The binder covers a surface of the DUF371 domain-containing protein built mainly from β-strands, where valines and isoleucines lie among charged side chains. All structures here are computed, and every effect on binding is inferred from a modelled interface rather than measured.

Target sequence: MRVVEEIQAFGNPNIQATHRTTLAITKDEQLTKRGDCIVAVKASKGALNLTPRFKEIASRDDATITVIMKVNHKEEVLRGQGSSKLTFRHPNDLVIRKSNYVCNRTLCIHSNKGACDLSREFVVALQNPNQMIVITLIAEVNE

Starting antibody Fv: VH: QVQLQQSGADLVRPGASVKLSCTASGFTVSDYEIHWVKQRPEQGLEWIGRILALFGIIKYAPKFQDKATLTADTSSNTAYLQLSSLTSEDTAVYYCGRWTPPISWGQGTTLTVSS VL: DIVMTQSQKLMSTSVGDRVSITCKASQIVDVFVAWYQQKPGQSPKPLIYLANRRHTGVPDRFTGSGSGTDFTLTINNVQSDDLADYFCLQDYKSPDTFGAGTKLELK

In silico complex, binder last:
């Protein structure tokens, strides 16, 4: 059983995508170079805005979370796990974590990638503030 | 860059077992579902199952549950399909594949089961 | 199991034409449909995923559409190189299932 969400977002000149263990998407417009986990800004959704059905499926310990980021003709795919501890309460942010840490921003845990694992060619495309980024979230449980 | 390289053609006797390999390049095999598909000329494409070694998830189609065993070896970056108790019905081309972008299929392995 | 039905087994066309290949799911599969091209002796090549997303390297003349149960692959400006079998696949619910295929031939 699968459910899909789509988020539209934009690039920013200060996107570095160098954080080793997290990757973040935010509704915020402003980004300094200190935000080294942020890979997309002006997102159409934060954690709070995901549908009830997506939150239900992703909040299972046996859920698999897939994140597909597309910019122009390039795609990056990240894999993580759901958790019964996920809350989806943050109004602006959505965070992918390699660790098992959960807060109101957390989309998934045990991710195979953090921000630094995106190819540098892909990150260059993310630095254009007029570049639209299409982000697809898929939550799946084995039923 | 994303590629799946399958083992070469195999000729085996009925009743034997065979282990087909699928080696990934350009990605870590355990991080993605690796699917296996059987193709016979008049039967079309049949999904055998998938393995996601990252989270220890294996799913089989009911038809193949007692026929197939899926494994993966992270050190060699290789997924495997083992077929047991071979019969002439197992003669086919077998594909491995990744269903997430970049989507990729191996080149196929022809298995012939003959006495 | 979800049955994927491609009602046309064989379609004849001419270079430059528009062809629409359909696929119908026996139950709702949302947008979890992919389209593949297969030429004789070759493995399937991806064309479309998530119903309407063109895979990298696929010409713009290939488009996918639909959601729920009814899906269409459209080939505009058919080229001689498009002679192949075309399959849909659903991966909404296990077991994943394929359509029986539509063979495209030139007149």
């Amino acid at each position: 059983m699968r459910v899909v969400e789509e988020i539209q977002a934009f690039g920013n000149p200060n996107i570095q995508a160098t954080h080793r263990t997290t990757l973040a998407i935010t509704k915020d417009e402003q980004l300094t170079k200190r935000g080294d986990c942020i890979v997309a800004v002006k997102a159409s959704k934060g954690a709070l805005n995901l549908t009830p059905r997506f939150k239900e499926i992703a909040s299972r310990d046996d859920a698999t979370i897939t994140v597909i980021m597309k910019v122009n003709h390039k795609e990056e795919v990240l894999r993580g796990q759901g958790s019964s501890k996920l809350t989806f309460r943050h109004p602006n942010d959505l965070v992918i974590r390699k660790s098992n840490y959960v807060c109101n921003r957390t989309l998934c845990i045990h991710s195979n990638k953090g921000a630094c694992d995106l190819s540098r060619e892909f990150v260059v495309a993310l630095q254009n503030p007029n570049q639209m980024i299409v982000i697809t979230l898929i939550a799946e449980v084995n039923e | 860059q994303v590629q799946l390289q399958q083992s070469g053609a195999d000729l085996v006797r009925p009743g034997a077992s065979v282990k087909l390999s699928c080696t990934a390049s350009g990605f870590t095999v355990s991080d993605y579902e690796i699917h296996w598909v059987k193709q016979r000329p008049e039967q079309g494409l049949e999904w055998i199952g998938r393995i996601l070694a990252l989270f220890g998830i294996i799913k089989y189609a009911p038809k193949f549950q007692d026929k197939a065993t899926l494994t993966a070896d992270t050190s060699s970056n290789t997924a495997y399909l083992q077929l047991s108790s071979l019969t002439s019905e197992d003669t086919a081309v077998y594909y491995c594949g990744r269903w997430t972008p970049p989507i990729s299929w191996g080149q196929g392995t022809t298995l012939t089961v003959s006495s | 199991d979800i049955v994927m039905t491609q009602s046309q087994k064989l379609m004849s066309t001419s270079v430059g034409d528009r062809v629409s290949i359909t696929c119908k799911a026996s139950q709702i599969v949302d947008v979890f449909v992919a389209w593949y091209q297969q030429k004789p002796g070759q493995s399937p090549k991806p064309l479309i995923y998530l119903a309407n997303r063109r895979h990298t390297g696929v010409p713009d003349r290939f488009t996918g559409s639909g959601s729920g149960t009814d899906f269409t692959l459209t080939i505009n400006n058919v080229q001689s190189d498009d002679l192949a079998d075309y399959f849909c696949l659903q991966d909404y619910k296990s077991p994943d299932t394929f359509g029986a295929g539509t063979k495209l031939e030139l007149k």

Numbering is sequential along each chain; binder residues carry VH or VL, and unprefixed residues belong to the target. Initially, VL F32 rests against R2, V4 and I138, while VH F55 covers T64, G80 and Q81. Salt bridges join VH E33 to R79, VH R50 to E140, VL R53 to E6 and VL D91 to R2. Each round mutates the best design so far, called the reference, and is judged against it.

## Round 1: VL Y92W

VL Y92W is a large predicted loss for binding. The CDR-L3 tyrosine hydrogen-bonds to target R53, whereas tryptophan lies against R2 instead. The bulkier ring, lacking a hydroxyl, probably suits this polar spot poorly.

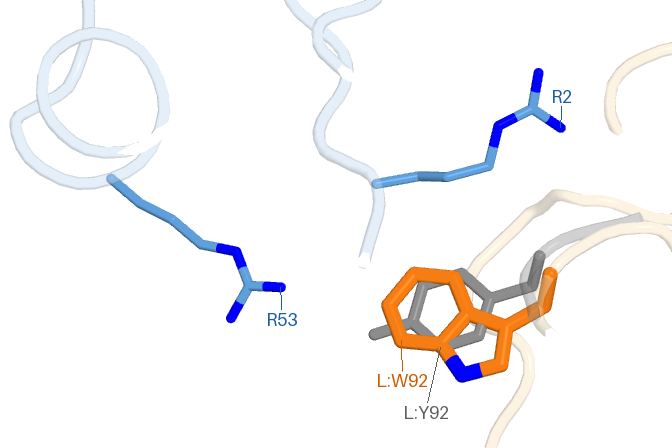
VL Y92W beside target R2 and R53, with the old side chain gray, the new one orange and target residues blue. In every panel, a dashed line is a polar contact in that particular model; only those that persist from model to model count as bonds in the text.

## Round 2: VH F55H

With VH F55H in place, the target is predicted to be engaged about as well as by the reference. In CDR-H2, histidine keeps the packing on T64 and Q81, loses G80 and adds a hydrogen bond to T64. Polar gains may offset the lost packing, and the mutation is not retained.

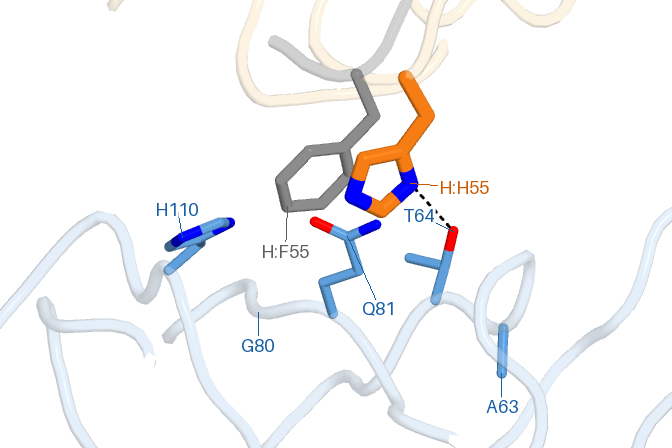
VH F55H with target T64, G80 and Q81.

## Round 3: VL K93R

VL K93R modifies CDR-L3, and predicted affinity rises. Lysine only grazes the C-terminal E143, but arginine hydrogen-bonds to its backbone, plausibly through its longer reach and additional donors. This design becomes the reference.

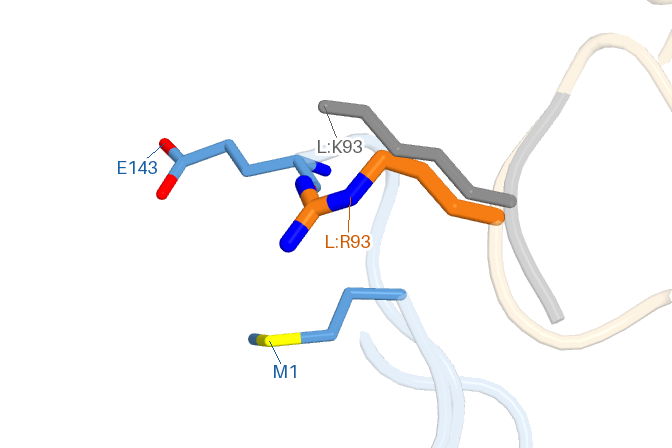
VL K93R near target M1 and E143.

## Round 4: VL F32W

In brief, the prediction for VL F32W is much worse. The CDR-L1 phenylalanine lies across R2, V3, V4 and I138, and with tryptophan the binder cannot be placed reliably. The site may be too snug for a larger ring.

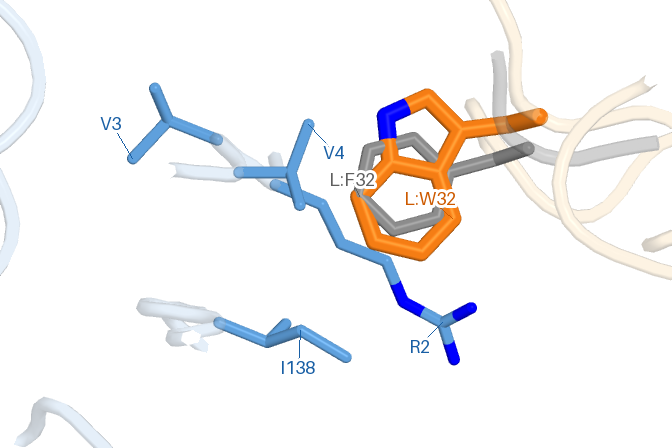
VL F32W with target R2, V3, V4 and I138.

## Round 5: VH Y32F and VL F32Y

Together, VH Y32F and VL F32Y are a heavy loss for modelled binding. One removes a hydroxyl from the CDR-H1 ring against V77; the other adds one to the ring against V4 and I138. No dependable complex emerges, and neither mutation can be blamed alone.

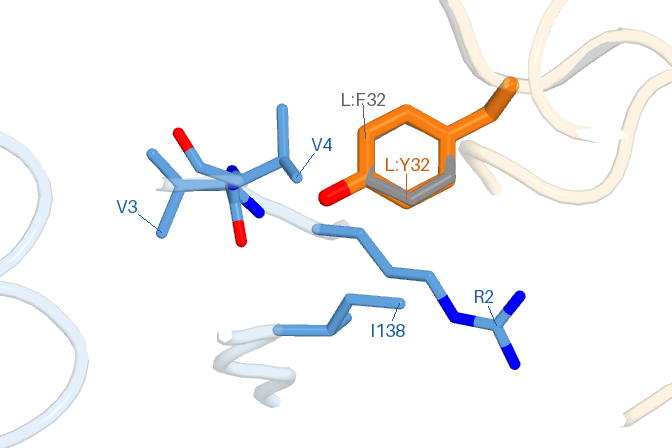
VL F32Y overlaid on the reference pose, with target R2, V3, V4 and I138.

## Round 6: VH F55I and VH P101S

With VH F55I and VH P101S, expected engagement is far poorer than the reference's. The pair removes a flat ring from T64, R79, G80 and Q81 and a rigid CDR-H3 proline from E75. The variant's placement is uncertain, and either lost packing or a looser loop could be responsible.

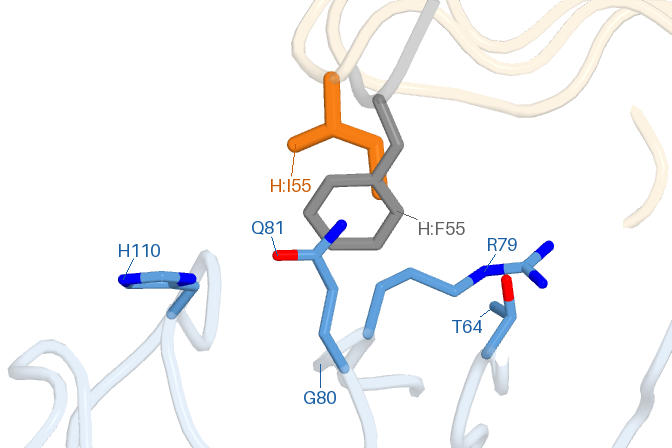
VH F55I overlaid on the reference pose, with target T64, R79, G80 and Q81.

## Round 7: VH T100V and VH P101A

VH T100V and VH P101A alter CDR-H3, and computed affinity rises. Where threonine merely brushes R79, valine sits against I68 and V77; alanine gives up proline's contact with E75 and only skims I68. VH R98 gains a salt bridge to E75, VH W99 meets R2, and VH E33 switches from R79 to R2, although VL Y49 loses its bond to E75.

Matching valine to a hydrophobic patch is a plausible cause, but the two effects are not separated. Both mutations enter the reference.

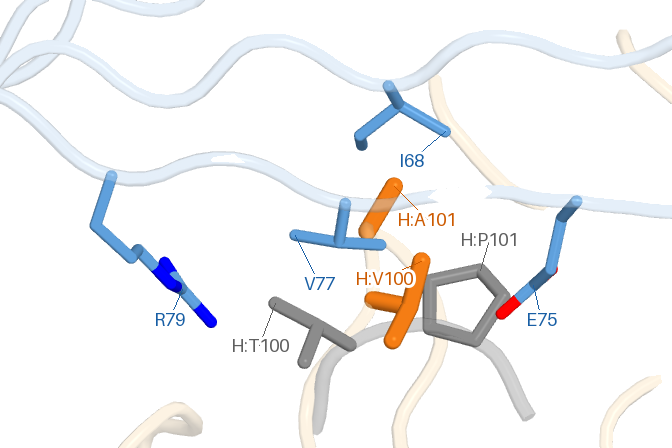
VH T100V and VH P101A among target I68, E75, V77 and R79.

## Round 8: VL R53K

In a word, the prediction for VL R53K is neutral. Lysine preserves the CDR-L2 salt bridge to E6 without arginine's hydrogen bond to T136, suggesting that charge matters more here. The reference keeps arginine.

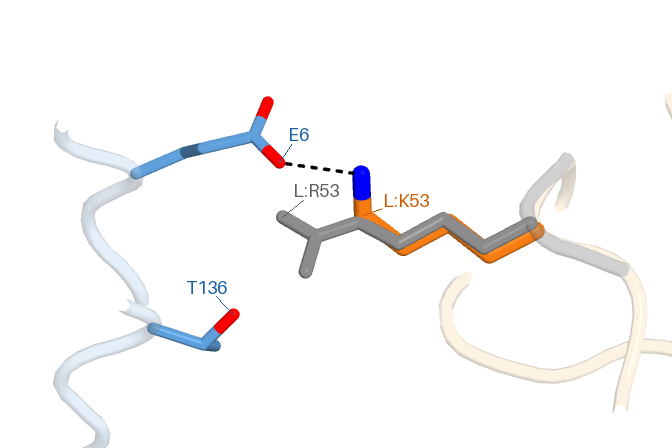
VL R53K with target E6 and T136.

## Round 9: VH A101I and VL Y92D

VH A101I with VL Y92D is a major setback for predicted binding. In the reference, the alanine hardly reaches I68, while the tyrosine now lies against M1 and R2 and pairs backbone to backbone with R2. The variant has no trustworthy arrangement, so crowding in CDR-H3 and the exchange of a ring for a charge both remain possible causes.

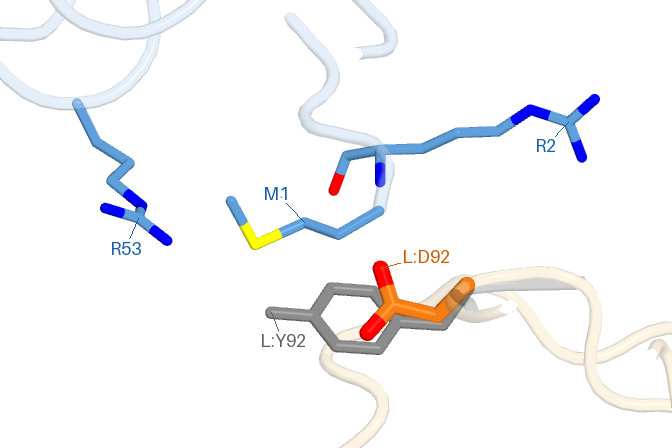
VL Y92D overlaid on the reference pose, with target M1, R2 and R53.

## Round 10: VL L50H

Carrying VL L50H, the binder is expected to engage the target far less well. The CDR-L2 leucine makes only glancing contact with V4 and T136, yet histidine leaves the binding mode unresolved. Such light contacts do not explain so large an effect.

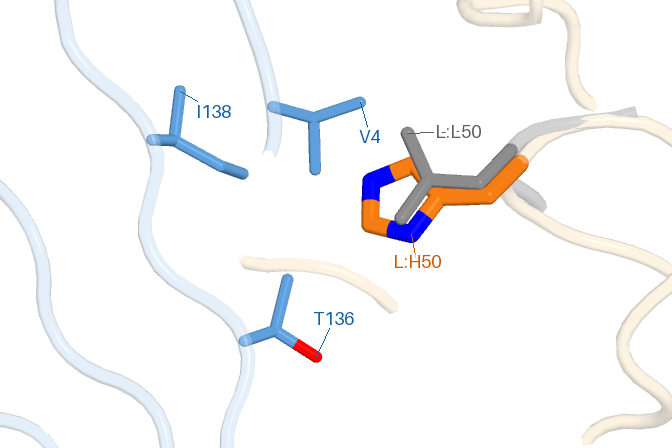
VL L50H overlaid on the reference pose, with target V4, T136 and I138.

## Round 11: VH Y32L and VH R98E

VH Y32L and VH R98E are introduced together, and predicted affinity falls. Leucine gives up tyrosine's packing on V77 and scarcely meets R79, while the charge reversal trades a salt bridge with E75 for one with R79. VH W99 also leaves R2 and I138. The new bridge apparently cannot offset the combined losses.

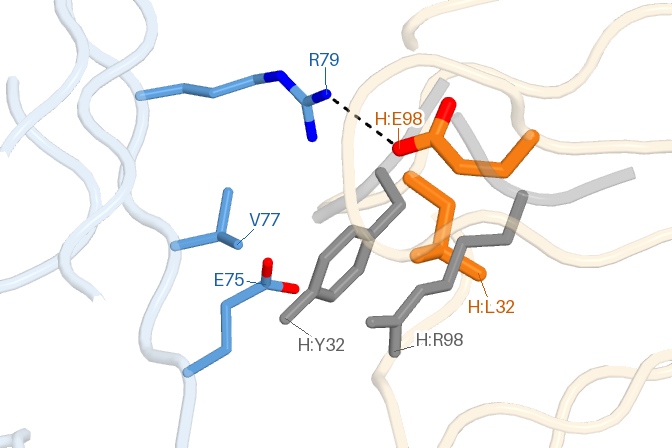
VH Y32L and VH R98E with target E75, V77 and R79.

## Round 12: VL F32T and VL Y92L

For VL F32T with VL Y92L, the computed verdict is much worse. Both rings covering the target's N-terminal residues are removed, and the model finds no convincing complex. The smaller side chains may leave this surface uncovered, though their separate shares are unknown.

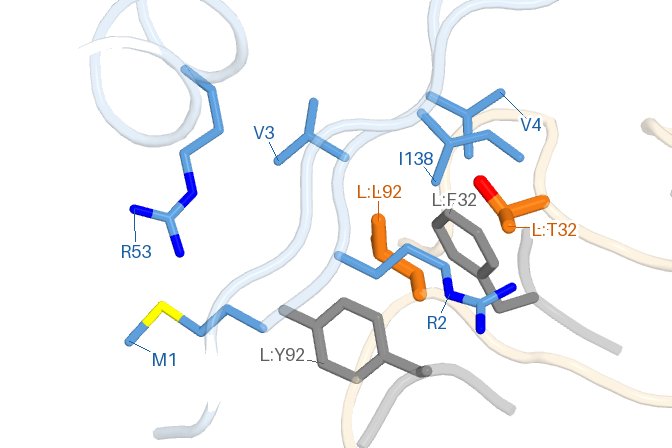
VL F32T and VL Y92L with target M1, R2, V3, V4 and I138.

## Round 13: VH R98I

VH R98I is a predicted loss for binding. The salt bridge to E75 disappears, isoleucine finds no lasting partner, and VH Y32 comes away from V77. Although VL Y49 regains its hydrogen bond to E75, that carboxylate seems better served by a positive charge, consistent with round 11.

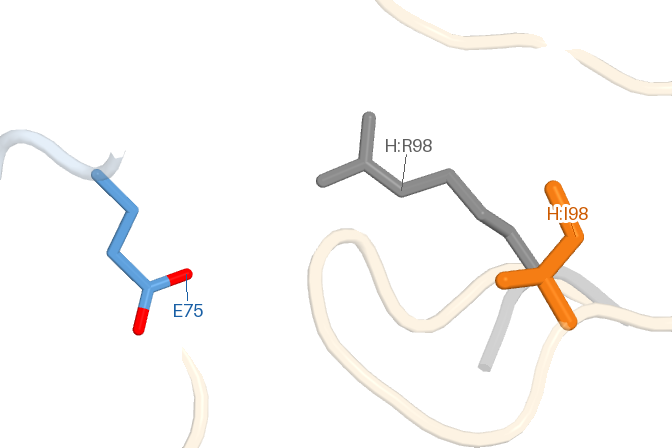
VH R98I beside target E75.

## Round 14: VL R53Y

With VL R53Y in place, modelled engagement is far weaker than the reference's. Tyrosine touches and hydrogen-bonds to E6, but the salt bridge and the bond to T136 are gone. Since lysine also forgoes T136 without evident cost, the missing charge is a likelier cause, perhaps compounded by the ring's bulk.

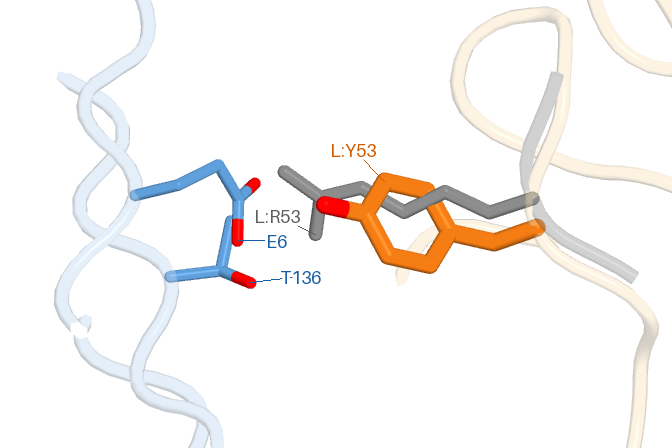
VL R53Y with target E6 and T136.

## Round 15: VH L52F and VL R53Y

When VH L52F accompanies VL R53Y, predicted affinity falls steeply. In CDR-H2, phenylalanine settles against R79, which leucine only brushes, while the tyrosine rests on E6 without a polar bond. The added packing does not appear to make up for the lost arginine.

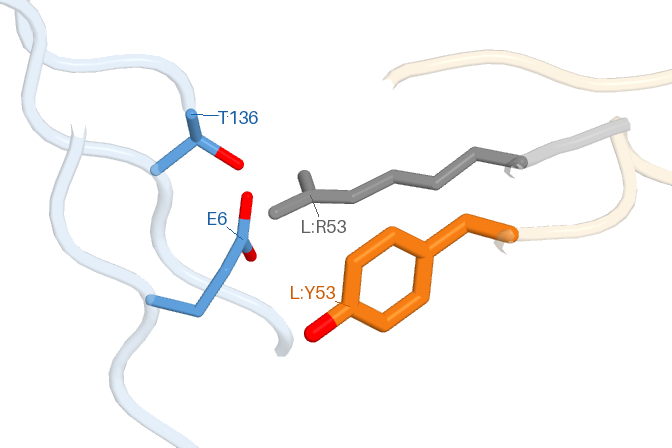
VL R53Y in the double mutant, with target E6 and T136.

## Round 16: VH P102V

Summed up in a word, the prediction for VH P102V is better. Neither residue holds a persistent contact with the target, but VH W99 gains a backbone hydrogen bond to R79 and VL R93 a salt bridge to E143, while VH D31 loses its bond to N112. The benefit is presumably indirect, with CDR-H3 settling differently once freed of proline. The mutation is carried forward.

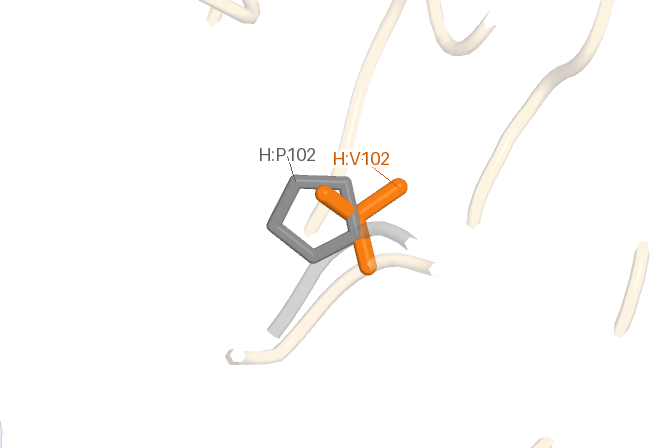
VH P102V, with no target residue close enough to draw.

## Round 17: VH D31E

VH D31E is binding-neutral in the prediction. The longer CDR-H1 side chain restores the hydrogen bond to N112, and the backbone bond to R79 persists. The N112 contact therefore seems to add little, and the reference stands.

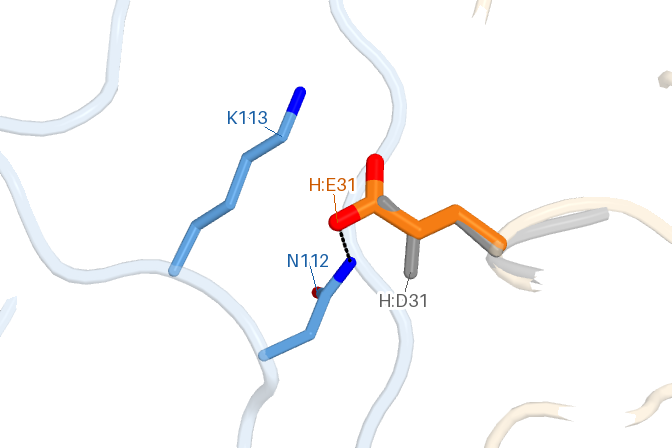
VH D31E near target N112 and K113.

## What the predictions favor

The best design combines VL K93R with VH T100V, VH P101A and VH P102V. It is predicted to bind far better than the starting Fv, through a confidently modelled interface.

Final sequence: VH: QVQLQQSGADLVRPGASVKLSCTASGFTVSDYEIHWVKQRPEQGLEWIGRILALFGIIKYAPKFQDKATLTADTSSNTAYLQLSSLTSEDTAVYYCGRWVAVISWGQGTTLTVSS VL: DIVMTQSQKLMSTSVGDRVSITCKASQIVDVFVAWYQQKPGQSPKPLIYLANRRHTGVPDRFTGSGSGTDFTLTINNVQSDDLADYFCLQDYRSPDTFGAGTKLELK

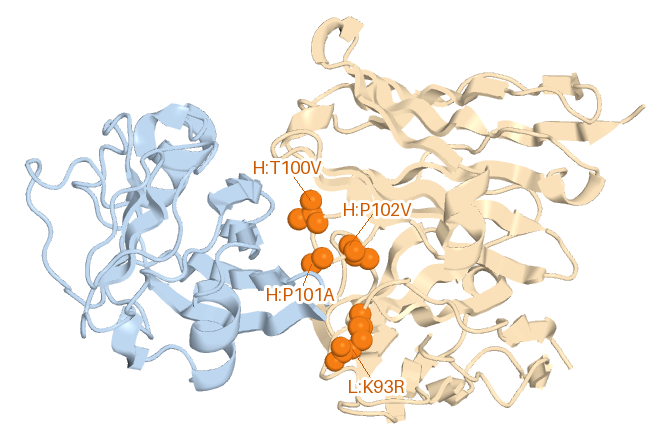
The final complex, with the target pale blue, the binder pale orange and side chains that differ from the start as orange spheres.

At the target's N-terminal strand, the predictions favor closely fitted rings: phenylalanine at VL 32 and tyrosine at VL 92, with leucine at VL 50 alongside. Tryptophan at either ring position, or histidine for the leucine, is strongly disfavored. Near Q81, VH 55 accepts phenylalanine or histidine.

The target's glutamates call for positive partners: arginine or lysine at VL 53 for E6, arginine at VH 98 for E75, and arginine rather than lysine at VL 93 for E143. Every variant removing the positive charge at VL 53 or VH 98 is predicted to bind less well. VH E33 and VL D91 pair with R2, and VH R50 with E140, though these positions are untested.

In CDR-H3, the predictions favor keeping VH W99 against R2 and I138, followed by a valine that covers I68 and V77, then alanine and valine in place of the prolines. Overall, they reward modest hydrophobic side chains in this loop, provided the surrounding aromatic packing and complementary charges are preserved.